Target, a TIGR02266 family protein from Myxococcia: MPPVWERRTSQRLPVQLHVIETHEDSIYFQRTANLSTGGLYLEGTTPHPPGTRVRLRFTLPGDETTIEVTGEIMPPAKEVDLGMGVRFVDLKPEDRERIDRFIEKAVGLPFER

Starting minibinder: QELRDALRVLRRAMRANGYSSSERPIRALAERAVVRELRRRRRRRRRVRLEPAARRFPGHFVARFVPVDAQ

Predicted complex (target, then binder):
Amino acid sequence: MPPVWERRTSQRLPVQLHVIETHEDSIYFQRTANLSTGGLYLEGTTPHPPGTRVRLRFTLPGDETTIEVTGEIMPPAKEVDLGMGVRFVDLKPEDRERIDRFIEKAVGLPFER
Amino acid sequence: QELRDALRVLRRAMRANGYSSSERPIRALAERAVVRELRRRRRRRRRVRLEPAARRFPGHFVARFVPVDAQ
């Protein structure tokens, strides 16, 4: 009944990861403030205009697989410190699963058997 | 050749900006980005070289592909 996409993309993990962003002719070294299956927030950077498409590359701790995804710069939700929210546009299902499992592990799910 | 020169520039710029060998994952990510962007430009018949940014902005390092004049 409830749409799966909405609930999964709202879970955000506070985490700092290195991200390589490419946009036009430039390569930027970025760091996340948080991550979800639907996107990430890059801290300490001057935002591109909302709607801008960028290419992102990063790895999750403990996993050598490179996640490569197109992101779209989101409008600021509120007046926050310098940074930009990025929505994933074409995240592969395998990579979404990797992010989902990483977040579940980091949150320390209460109990499983 | 273009790829070897670009990677040399990238690695040198990363060292100059404080990215050490202990940060191998970010170096590998950056090298992969350079490879992908050079191949993309080659398919479009664009010759480029990589230049590091003269200054780092707060929180990140920048490098840029610039056109190479006709040979």

All structures and binding outcomes here are computer predictions, not measurements.

## Variant 1

Versus the starting design, P25Q + R36D was probably the stronger binder. On the binder's second helix, R36 had paired with target E68 but sat beside the positive target R57. D36 reversed this, bridging to R57 while lying near E68. Q25 added a hydrogen bond to target T59, which proline's side chain cannot make. Either substitution could have helped, and this variant became the parent.

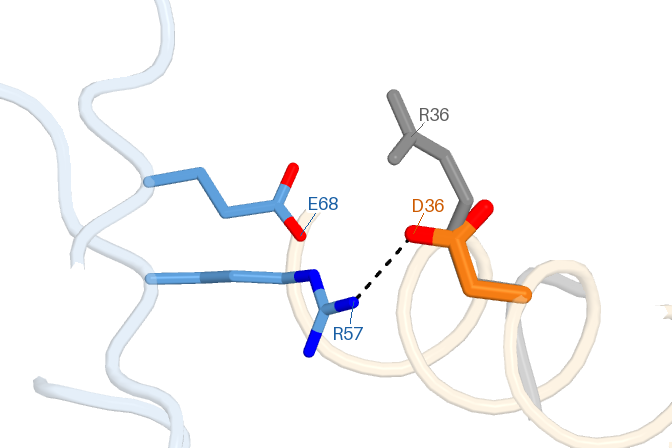
R36D beside target R57 and E68, with the old side chain gray, the new one orange and target residues blue. Here and below, any dashes link polar atoms that lie close in one sampled model; only those that persist from model to model count as bonds in the text.

## Variant 2

R41V + R64H was predicted to undermine the interaction. Binder R41, on helix 2, had hydrogen-bonded to the target's E24 backbone, whereas valine only grazed target D25. On binder strand 2, H64 traded packing against D25 for a hydrogen bond to target S26. Removing two arginines beside an acidic loop plausibly cost attraction.

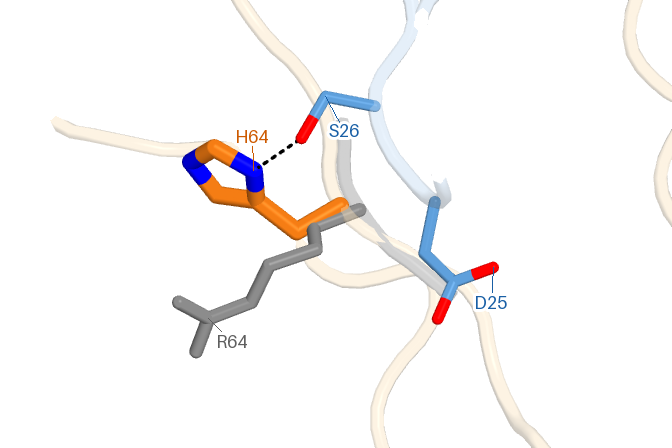
R64H with target D25 and S26.

## Variant 3

V62I performed worse than the parent in the prediction. Both side chains at this strand 2 position only brushed target I27, and binder Y19 even gained packing on target H18. The contacts do not explain the loss.

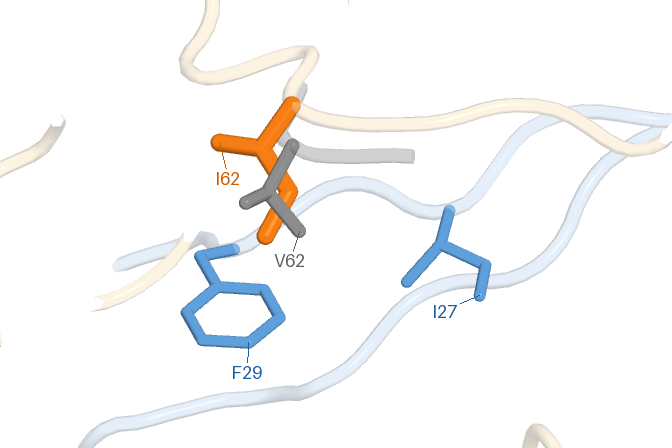
V62I with target I27 and F29.

## Variant 4

In the model, M14Q + Y19E + P58Y left the binder far worse at binding. Binder M14 (helix 1) and Y19 (a loop) had both packed on target F29. Q14 still did, but E19 bridged to target R31 instead, and the binder's loop residue Y58 newly reached target T46. The additions may not have repaid a more polar environment around F29.

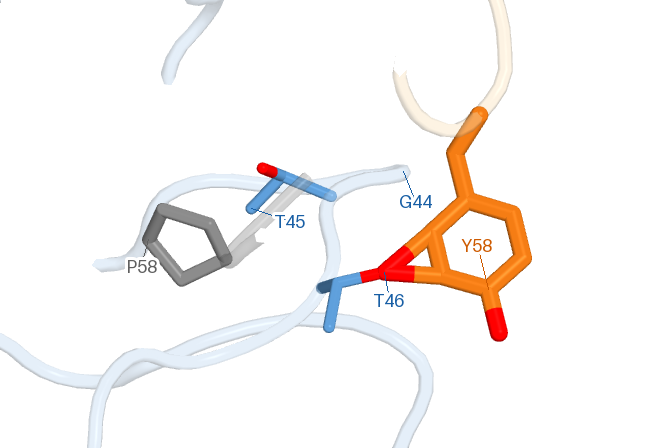
P58Y near target G44, T45 and T46, with the old binder laid onto the new pose.

## Variant 5

The predicted interface of E23V + F61Y was poorer than the parent's. Both positions lie in binder loops. V23 only skimmed target H18, where glutamate had made no steady contact. Y61 packed on target S26 and Y28, replacing light contacts along I27 to F29. The ring may have settled less favorably, though the contacts show no clear cause.

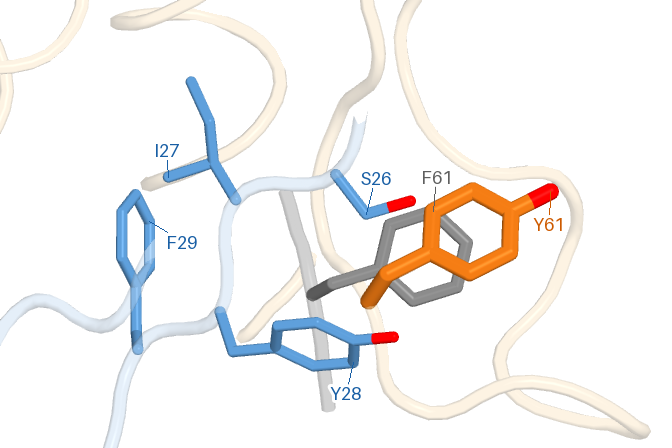
F61Y with target S26, I27, Y28 and F29.

## Variant 6

With Q25M + L29V + A30I, predicted engagement was far worse than the parent's, and no reliable pose emerged. On binder helix 2, Q25 had bonded to target T59, L29 had packed on target I20, R57, F58 and T66, and A30 had rested on target I20 and F29. Shortening the leucine while enlarging the alanine may have spoiled a close fit.

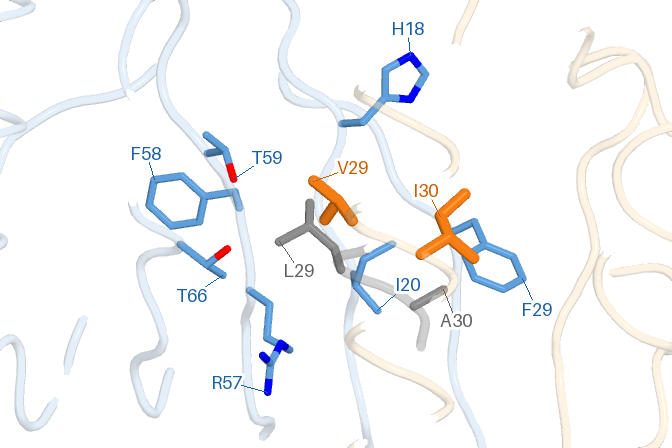
L29V and A30I with target H18, I20, F29, R57, F58, T59 and T66.

## Variant 7

Q25P + A30K + R32F was probably a far weaker binder than the parent, and the model could not place it confidently. Proline removed the side chain that bonded to target T59, while phenylalanine replaced an arginine that lightly touched target R57. Lysine is also a suspect, being long and charged where alanine had met the hydrophobic target I20 and F29.

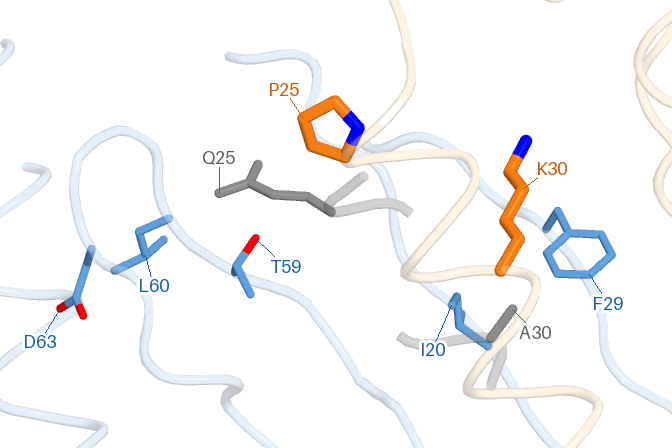
A30K and Q25P with target I20, F29, T59, L60 and D63.

## Variant 8

A33G + R41V + F57Y weakened the modelled interaction. Glycine loosened helix 2's packing on target R57 and may have destabilized the helix. V41 packed on target D25 but again gave up the bond to the E24 backbone. Neither ring at binder loop position 57 made steady contact. Despite new contacts elsewhere, binder F65 lost its packing on target D25 and I27.

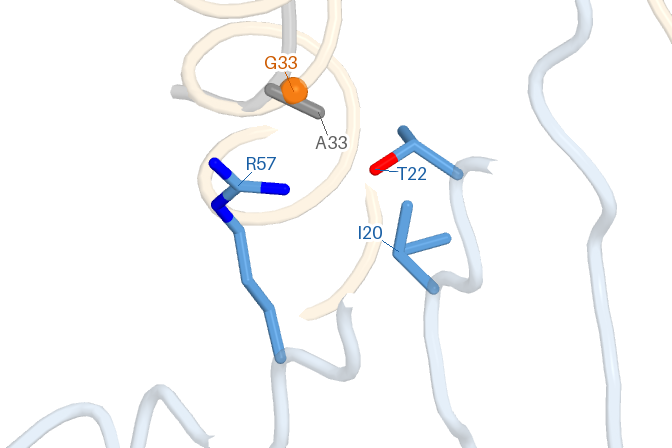
A33G with target I20, T22 and R57.

## Variant 9

L29R + D36R + A54P performed far worse than the parent in the model, with no dependable pose. Binder L29 and D36 had both contacted target R57, so two arginines there would be expected to repel it, besides removing the salt bridge. Binder A54, in a loop, had made no steady contact.

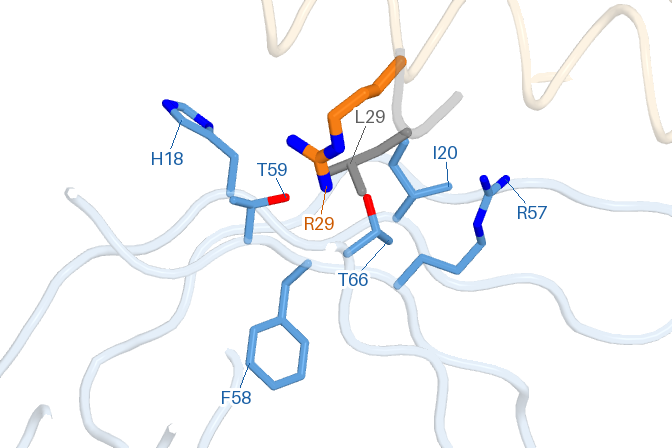
L29R with target H18, I20, R57, F58, T59 and T66.

## Variant 10

L29S + R32Y + R64I appeared to leave the binder far worse at binding in this model. Of the leucine's partners, serine kept only target R57, losing I20, F58 and T66. Binder Y32 made only glancing contacts, and I64 packed on target D25 as arginine had, but without its charge. The vacated leucine site seems the likeliest cause.

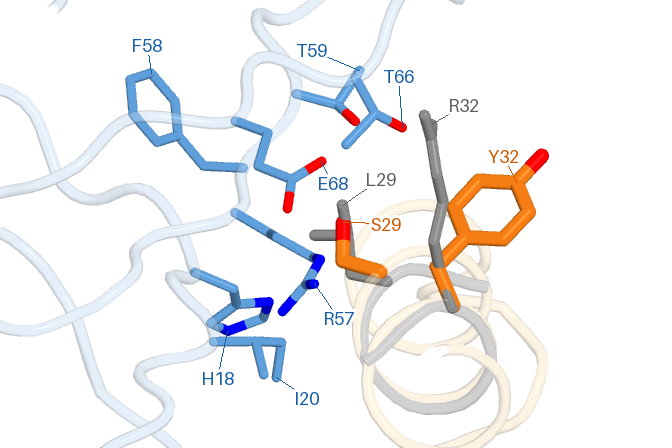
L29S and R32Y with target H18, I20, R57, F58, T59, T66 and E68.

## Variant 11

The computed interface of L29A + R43A fell short of the parent's. Alanine at binder position 29 scarcely reached target I20, R57 and T66, and binder I26 lost its packing on target F29. Binder position 43 had no steady contact before or after, which again points toward the missing leucine.

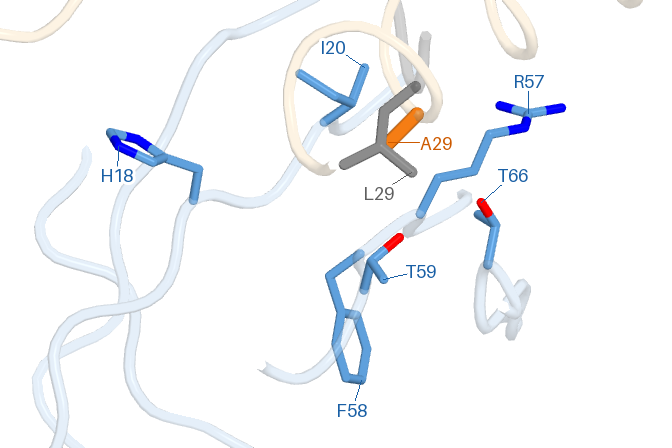
L29A with target H18, I20, R57, F58, T59 and T66.

## Variant 12

With A63L in place, the target was predicted to be engaged better than by the parent. This strand 2 residue kept its backbone hydrogen bond to target I27, and the longer side chain now packed on target F29. Extra hydrophobic cover for that ring apparently outweighed binder F65's lost packing on target D25. This variant became the parent.

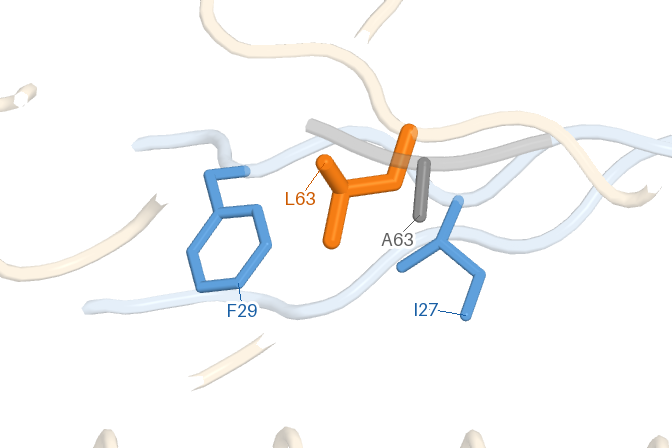
A63L with target I27 and F29.

## Variant 13

Versus the new parent, E23K + R64Y was probably a far weaker binder. Binder R64 had formed a salt bridge with target D25, whereas tyrosine packed on S26 instead. K23 lost a faint contact with target H18. Binder M14 and Y19 also left target F29, and the Q25 bond to target T59 disappeared, suggesting a wider shift.

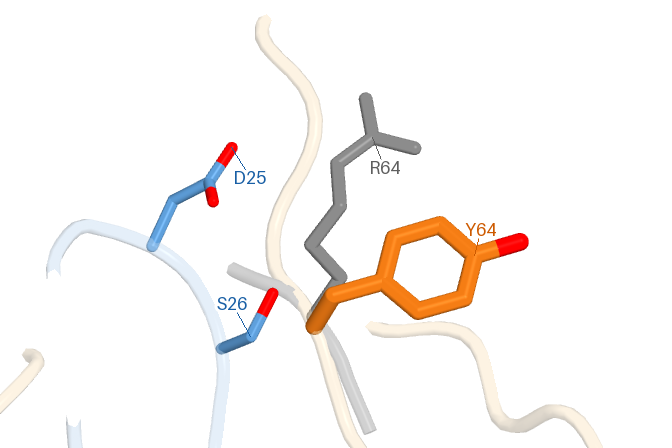
R64Y with target D25 and S26.

## Variant 14

L10H + R40Q greatly undermined the predicted interaction. Binder L10, on helix 1, had packed on target F29, which the more polar histidine hardly reached. Binder position 40 made no steady contact either way, so poorer cover of F29 is the more evident explanation.

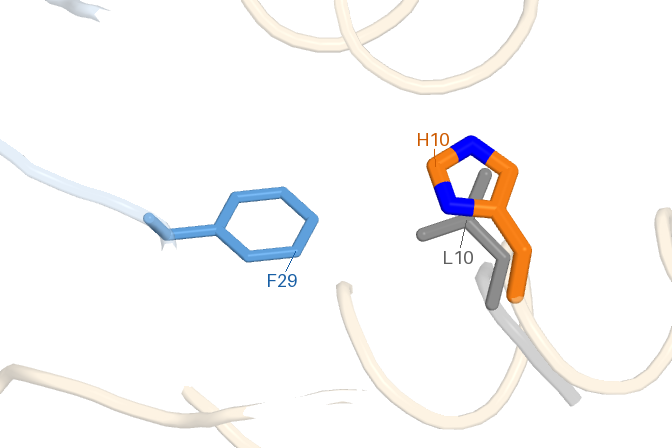
L10H with target F29.

## Variant 15

I26Q + A33E + V62Y was computed to perform far worse than the parent. On binder helix 2, Q26 kept target H18 but lost I20 and F29. E33 bridged to target R57, yet pressed its charge against the hydrophobic I20 and I27. Binder Y62 added target S26 to its contact with Y28. Polar groups on a hydrophobic patch may have cost more than the bridge returned.

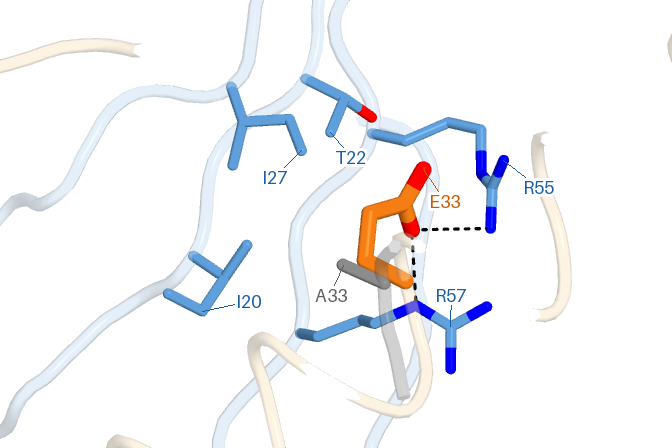
A33E with target I20, T22, I27, R55 and R57.

## Variant 16

In the model, I26V + E37T + F61P left the binder better at binding. V26 lost target I20 but, unlike glutamine, kept F29 as well as H18. Binder T37 lay lightly against target T22, E24 and D25, where removing a negative charge may have helped. P61 retained both the packing and the backbone bond to target F29, and perhaps stiffened the binder loop. Binder R32, A33 and H60 gained contacts, while R41 and F65 each lost one. All three substitutions passed into the parent, their separate effects unresolved.

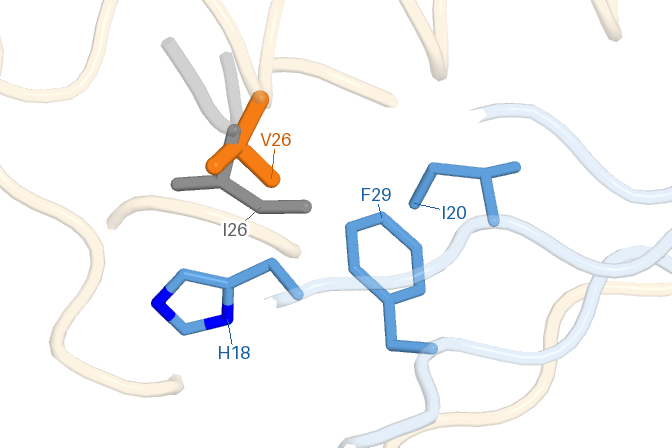
I26V with target H18, I20 and F29.

## Variant 17

The predicted interface of M14W + F57Y was worse than the parent's. Tryptophan, perhaps too bulky, lost methionine's packing on target F29. Binder F57 had packed on target G44 and T45, but tyrosine only brushed T46. The neighboring loop residue, binder H60, also lost its bond to the target's F29 backbone.

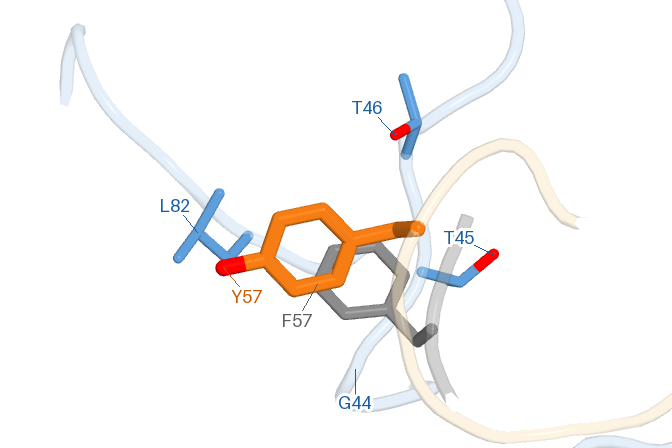
F57Y with target G44, T45, T46 and L82.

## Variant 18

With L29M + R44E, the target was engaged about as well as by the parent in the prediction. Methionine, similarly large and hydrophobic, kept the leucine's contacts with target I20, R57, F58 and T66. Binder R44 had only grazed target D25, so E44 had little to lose. The parent was retained.

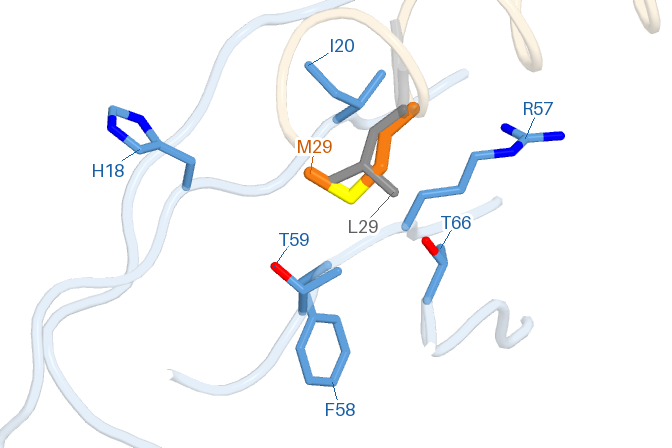
L29M with target H18, I20, R57, F58, T59 and T66.

## Variant 19

Q25P + A33E was probably a far weaker binder than the parent. Proline gave up the hydrogen bond to target T59. Binder E33 bridged to target R57 and bonded to T22, but again lay against I20, where alanine had packed on I27 and R57. Partly burying that charge may have been costly, though the proline could share the blame.

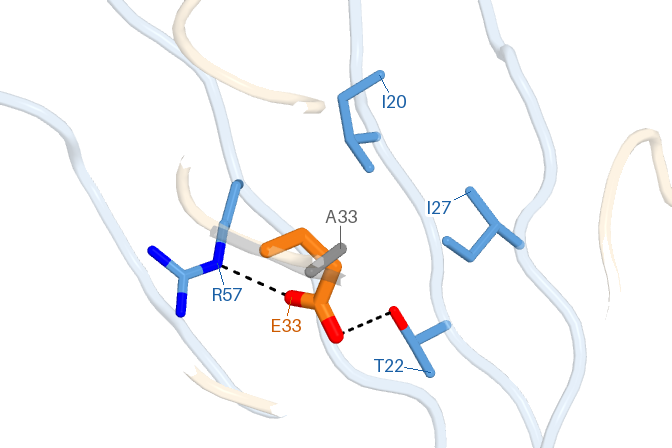
A33E with target I20, T22, I27 and R57.

## What this target wants

The best design was variant 16, carrying P25Q + I26V + R36D + E37T + F61P + A63L. It was predicted to bind far better than the start, with a confidently modelled interface.

Its sequence: QELRDALRVLRRAMRANGYSSSERQVRALAERAVVDTLRRRRRRRRRVRLEPAARRFPGHPVLRFVPVDAQ

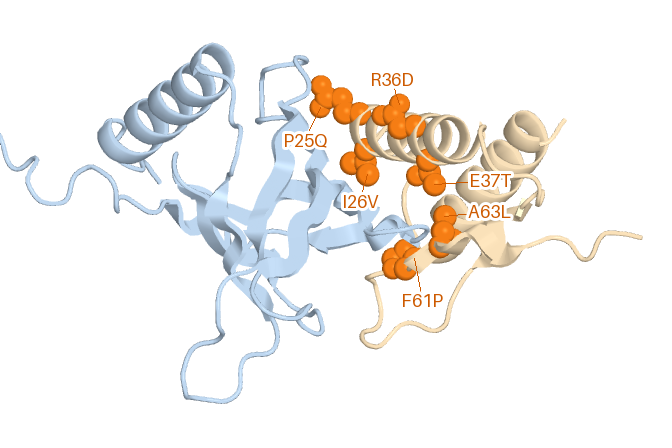
The final complex, with the target pale blue, the binder pale orange and side chains that differ from the start as orange spheres.

The predictions favor hydrophobic cover around target F29, supplied by binder L10, M14, Y19, V26, A30 and P61. Leucine was also preferred to alanine at binder position 63, although its packing on F29 was not evident in the final model. Binder position 29 appears to need a large hydrophobic side chain, leucine or methionine, against target I20, R57, F58 and T66, with alanines nearby at binder positions 30 and 33.

Along the target's strand edge, the favored design made backbone bonds from binder P61, L63 and F65 to target F29, I27 and D25, with binder V62 on target Y28 and binder F57 on target G44 and T45. Its polar contacts paired binder Q25 with target T59, binder R32 with target T66, binder D36 with target R57, and binder R40 and R41 with the target's acidic E24 and D25 loop.

The predictions argue against shrinking or charging binder position 29, enlarging 30, 33 or 62, placing polar residues around target F29, and removing R41 or R64. Most of these warnings come from combined substitutions, so they are firmer as a pattern than for any single position.